# Editing a minibinder against a histidine kinase domain-containing protein

The site on this histidine kinase domain-containing protein poses a mixed chemical problem. Its helices present leucine, isoleucine and methionine close to charged side chains, so a binder must cover nonpolar surface without stranding charges away from water or a partner.

Target sequence, possibly one domain of the protein: MLQKIPVLVSISTIQDKYGNNLGALCIGSDLTDHKLAEEARRKDMLLKEIHHRVKNNMQVISSLLSLQSRYIAEKKYKEMFRETRNRIKSMALIHEKLYQSRTLENINFREYITDMVHGLVLSYSDQGIALEIEADDISLGVDTAVPCGLIINELVTNALKHAFPERRGKITVGLYGDGTIELVVKDDGVGIPDSIDFRNTKTLGLRLVTILAEDQLSGEITLIRDKGAEFHIIFESK

Starting design, a three-helix minibinder of 75 residues: MSEEEKVIELLLKLLKFLRKYVKKQADKAKSPSDRKRYKFAYKIISKVLEFIEKFGSGDPEELLEVLELIVSALF

Predicted starting complex, target first:
């Protein structure tokens, strides 16, 4: 069975110095390398478009936060706006790092969550909180990696703010599997009272986590209340 | 009104502005990827605003944290 290769054929005449036709030159060009180059150029253009989107949106939002802070008299709230603007800038840089990975479908998610969670813990640096990250080397697409990062950010921030009144303890972030993915965020702090249904809670952050897990990831979220709070999000890799 | 209430009102106005902004950006988006991202943000902001209408906003810090997460969805 003969292999078929896409080719471009060019035919030229060959002449001596007197103009006499000596023959024809036929050149076939293998187009396989052109397809690889075209795909690489397309990915480069896509990365530039994403970089532009991130930069433009960051500029708009940072300017709005700065302008709104002018209407605030108390230093306490001005500082909250400044800190929020700085965290948004840091998140933009982290997302740009995700887009600069080898492919949009091959994000090193272990590195991403490690950098993000360490940054969060440093923001609460006056606490003696140990951080444990147990992440499989999983490739996630951007449409999955972004919601996962948002969930981890909110759940870890929630633990840092509320779980450790004595300013010590441990946070574990786990990511396991390859087809069916399990994301775990666990603390050994004071926990969430049994009387609170986190799905019907009045807190905006946990509501957002539920939306991300169930609507965006099409997954399931559960809470285990043994020696702290332990959230499990289970979803299919896309 | 208290400064806290003023901050909450400013943040609610910002969330409503962002919803309009992402809706407009989704309508203008040239690539399917950008359109999908802006539609995702519109959906999330709309659900957050619906929750706030039903249960209240929480304090300014909680609103800022939610705003931060929503903004990150635009990246």

All structures and binding effects described here were computed, and only experiments could confirm them. Each round edited the current lead, the best binder design up to that point, and was compared with it.

Round 1. D34→Q removed a charge from binder helix 2, where the aspartate formed a salt bridge with target R53. Predicted binding was essentially unchanged, and the starting design remained the current lead. The glutamine only grazed target E49 and R53, suggesting that the salt bridge contributed little on balance.

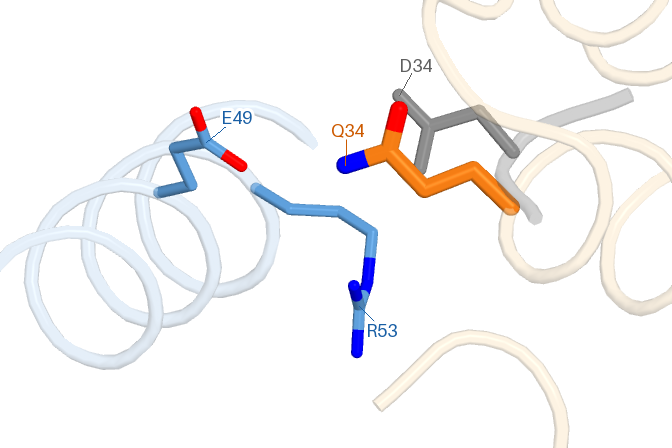
D34→Q near target E49 and R53, with the old side chain in gray, the new one in orange and target residues in blue. These views use one predicted model apiece and draw its polar contacts as dashes; the description keeps to bonds found in a majority of the models.

Round 2. F51→I/E68→I/S72→T changed helices 2 and 3. F51 lay against target K202, T203, L204 and R207. E68 touched target I88 and paired with R87, while S72 skimmed target M91, H95 and L150. The variant was predicted to bind better and became the current lead. I51 met target L204, R207 and I211, I68 rested on target T84, R87 and I88, and T72 settled against target L150. Binder E65 took over the salt bridge to R87. Adding nonpolar contact while keeping that arginine paired may have helped, but no single edit could be credited.

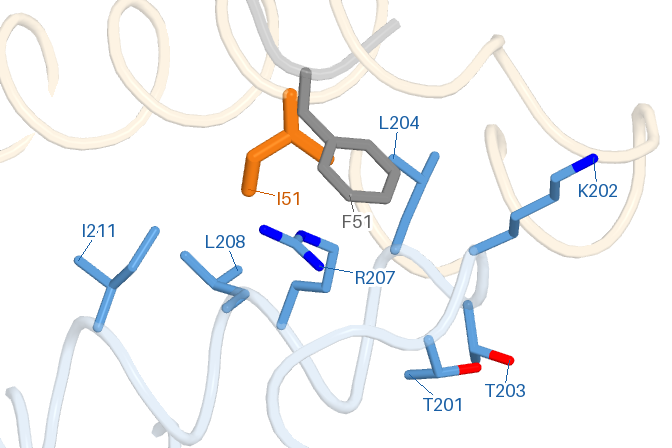
F51→I beside target K202, T203, L204, R207 and I211.

Round 3. L14→H/F17→Y/R37→L replaced two helix 1 residues that touched target L64, along with a helix 2 arginine lying against the like-charged target R53. The result was expected to be a much weaker binder and was dropped. It could not be placed reliably on the target, so its contacts were unknown. Polar groups beside target L64 may have been costly, as may the loss of the arginine.

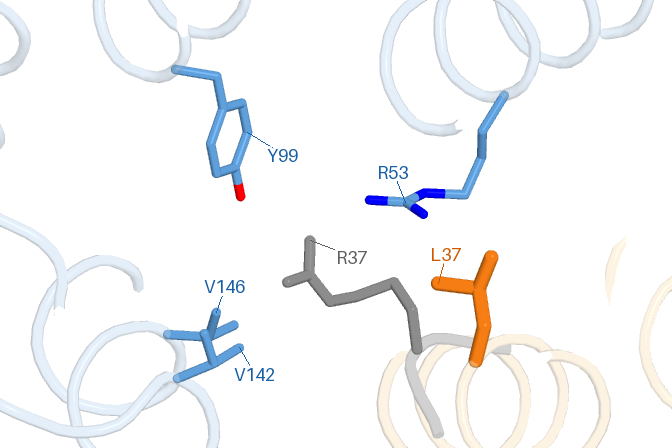
R37→L, with the variant overlaid on the earlier design's pose, near target R53, Y99, V142 and V146.

Round 4. V71→A shortened a helix 3 side chain that contacted target I61 and I88. This edit was predicted to stabilize the complex and was carried forward. Alanine kept only the contact with I88. Elsewhere, binder L14, F40 and F75 reached target L65, L212 and N57, respectively, while binder I51 left target I211. The smaller residue may have let the binder settle more closely, and alanine also generally suits a helix better than valine does.

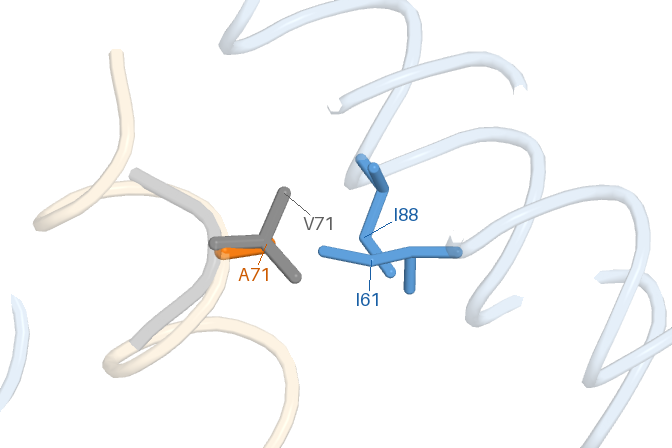
V71→A next to target I61 and I88.

Round 5. K36→N/K43→L/E62→V removed three charges. In helix 2, K36 formed a salt bridge with target D143, and K43 hydrogen-bonded to target Q216. In helix 3, E62 touched target T203 and L204 and hydrogen-bonded to the latter's backbone. Together the edits were predicted to diminish binding, and none was kept. N36 and L43 hardly reached the former partners, while V62 touched L204 without the hydrogen bond. The lost polar interactions probably mattered, though their individual worth was unresolved.

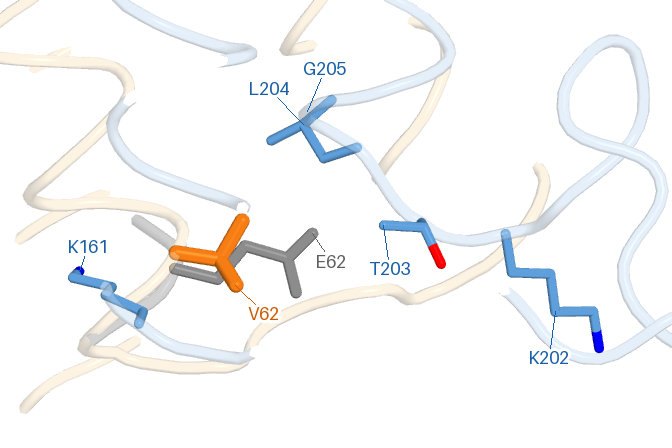
E62→V near target K161, T203, L204 and G205.

Round 6. F75→L altered the binder's last residue, whose ring sat among target V54, N57, M58, I88, M91, A92 and H95 while its backbone hydrogen-bonded to target R53 and Y99. The variant was predicted to bind far worse, so phenylalanine stayed. Leucine lost contact with V54, N57 and I88, and its backbone bonded to H95 in place of Y99. This largely nonpolar pocket seemed to need the volume and flat face of the ring.

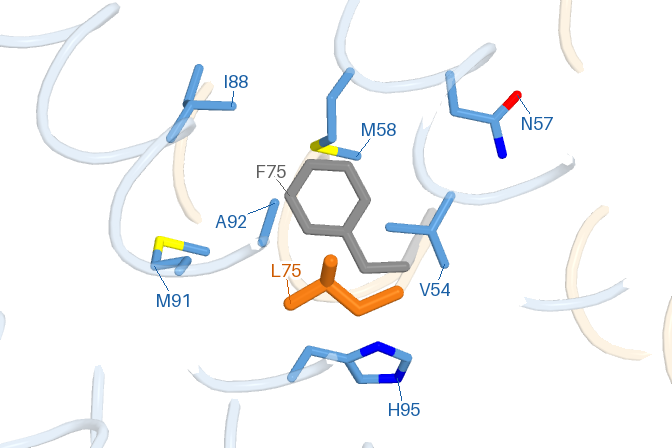
F75→L among target V54, N57, M58, I88, M91, A92 and H95.

Round 7. F55→L made the same substitution in helix 2, where the ring leaned on target R207. Binding was predicted to stay about level, and the edit was not adopted. Leucine also lay against R207, so this contact apparently did not require an aromatic side chain.

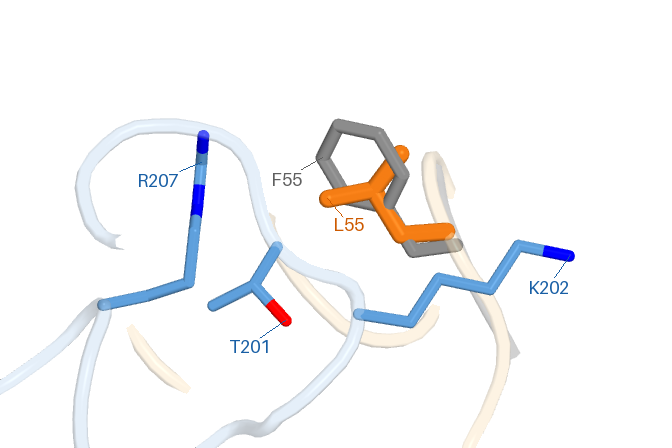
F55→L beside target T201, K202 and R207.

Round 8. S33→F enlarged a helix 2 residue that made only glancing contact with target L46, I50 and R53. The edit was predicted to boost binding and entered the current lead. The ring reached target L104, and neighboring binder D34 now rested against target R53. Phenylalanine probably covered nonpolar surface that serine was too short to reach.

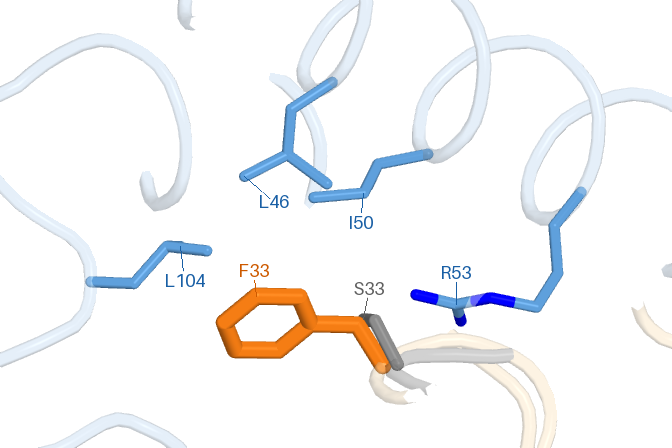
S33→F near target L46, I50, R53 and L104.

Round 9. V66→L lengthened a helix 3 side chain nestled against target L204 and L208. The change was predicted to destabilize the complex and was discarded. Leucine kept L204 but lost L208, and binder L10 and L14 lost their contacts with target Q68. Its different shape may have shifted the binder, which would explain why a larger nonpolar residue made less contact.

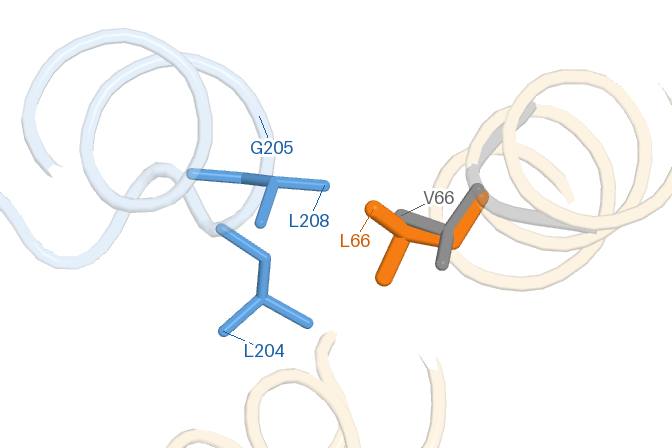
V66→L beside target L204, G205 and L208.

Round 10. R37→H/E65→S/F75→L changed three separate places. By now R37 touched target R53 and V146 and formed a salt bridge with target D143. E65 paired with target R87 and K161 and hydrogen-bonded to target Y124, and F75 filled its pocket. The combination was expected to be a weaker binder, leaving the current lead in place. H37 hydrogen-bonded to R53 but lost D143 and V146, S65 offered only a hydrogen bond to K161, and L75 touched less of the pocket. Any of these losses could have contributed.

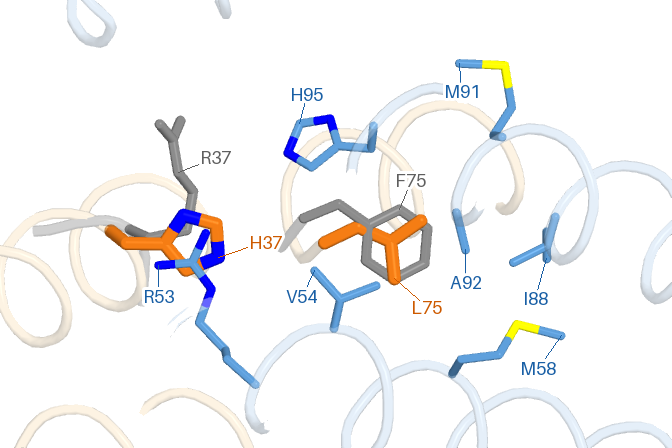
F75→L and R37→H with target R53, V54, M58, I88, M91, A92 and H95.

Round 11. R37→H alone replaced the arginine that spanned target R53, D143 and V146. This design was predicted to bind worse and was set aside. Histidine again touched and hydrogen-bonded to R53 without reaching the others. Arginine's length and its salt bridge to D143 apparently outweighed any repulsion from R53.

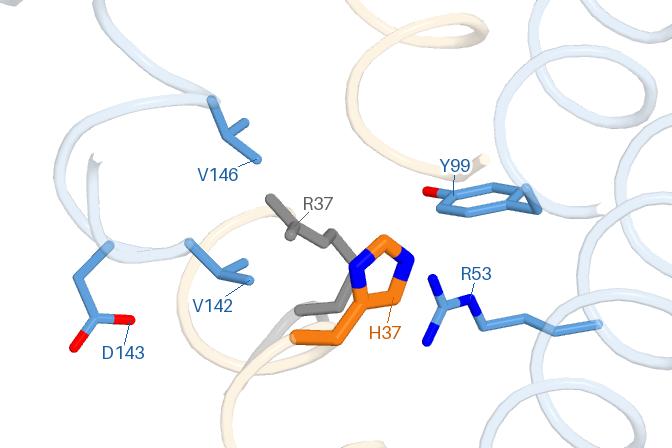
R37→H near target R53, Y99, V142, D143 and V146.

Round 12. E3→D shortened a helix 1 residue that touched target A73, E74 and Y77 and hydrogen-bonded to the backbone of A73 and E74. Little change in binding was predicted, and glutamate was retained. Aspartate lost those hydrogen bonds and sat against the like-charged target E74. The contacts did not explain why this was tolerated.

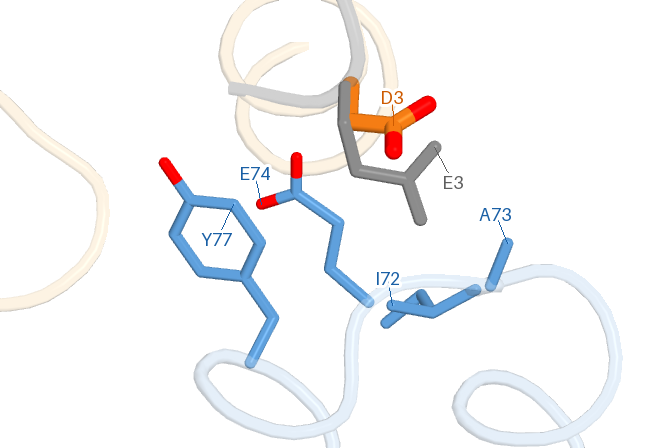
E3→D beside target I72, A73, E74 and Y77.

Round 13. Y38→L/F40→A/F75→I replaced three aromatic residues. In helix 2, Y38 lay against target R53 and hydrogen-bonded to target N57, while F40 covered target P147, L150, L212 and Q216. F75 occupied its pocket. These edits were predicted to destabilize the complex greatly and were rejected. L38 kept only R53, A40 had no consistent partner, and I75 reached only target M58, M91 and H95. Lost packing was the likely cause, though the cost could not be divided among the edits.

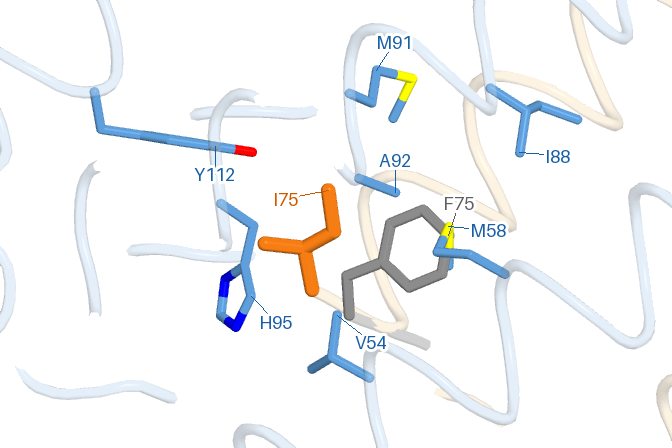
F75→I among target V54, M58, I88, M91, A92 and H95.

Round 14. R37→F put a nonpolar ring in place of the arginine that contacted target R53, D143 and V146. The variant was expected to be a far weaker binder, so arginine remained. Phenylalanine touched only R53, and binder F33 lost its contact with target L104. As with histidine, losing the reach to D143 probably hurt, and this ring could not compensate with a hydrogen bond.

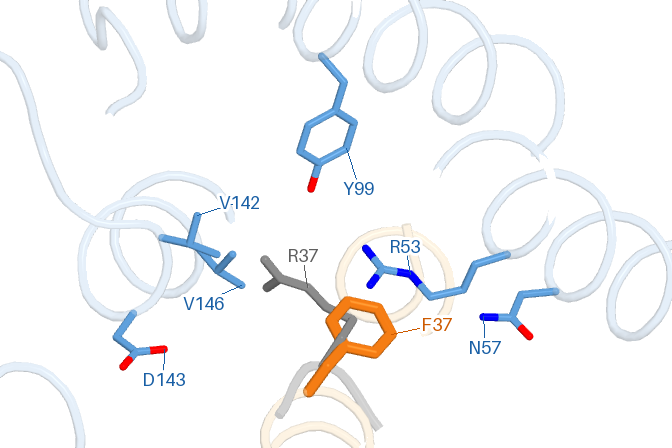
R37→F near target R53, N57, Y99, D143 and V146.

Round 15. F75→L revisited the pocket around target M58, I88 and M91, this time as a lone edit in a design carrying F33. It was predicted to diminish binding sharply and was not kept. Leucine touched target V54, A92 and H95 but lost N57, M58, I88 and M91, along with the backbone hydrogen bond to target Y99. The surviving contacts differed from those in round 6, yet both results pointed to an underfilled pocket.

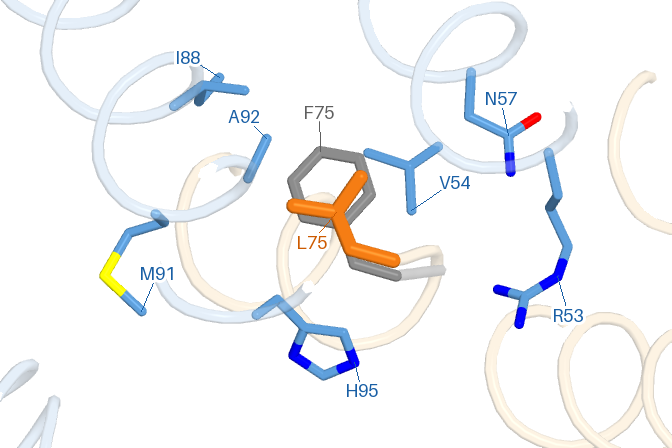
F75→L with target R53, V54, N57, I88, M91, A92 and H95.

The best design overall emerged in round 8 and carried S33→F/F51→I/E68→I/V71→A/S72→T. It was predicted to bind far better than the starting design, and its interface was modelled with confidence.

Final sequence: MSEEEKVIELLLKLLKFLRKYVKKQADKAKSPFDRKRYKFAYKIISKVLEIIEKFGSGDPEELLEVLILIATALF

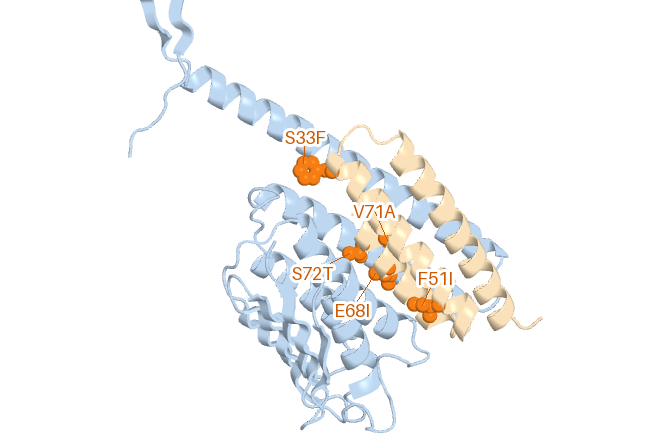
The whole final complex, with the target in pale blue, the binder in pale orange and side chains that differ from the start as orange spheres.

For this target, the predictions most clearly favored phenylalanine at binder position 75, filling the pocket around target M58, I88 and M91, and arginine at 37, reaching target D143. They also favored a large nonpolar residue at 33 against target L104, a small one at 71, and valine over leucine at 66. Binder I51, I68 and T72 were supported only as a set. The case for keeping nonpolar L14 and F17, aromatic Y38 and F40, and charged K36, K43, E62 and E65 in the binder likewise rested on combined edits, while positions 3, 34 and 55 tolerated the substitutions tried. The predictions argued against shrinking the terminal ring, trading the long arginine for a shorter ring, or stripping several polar partners at once.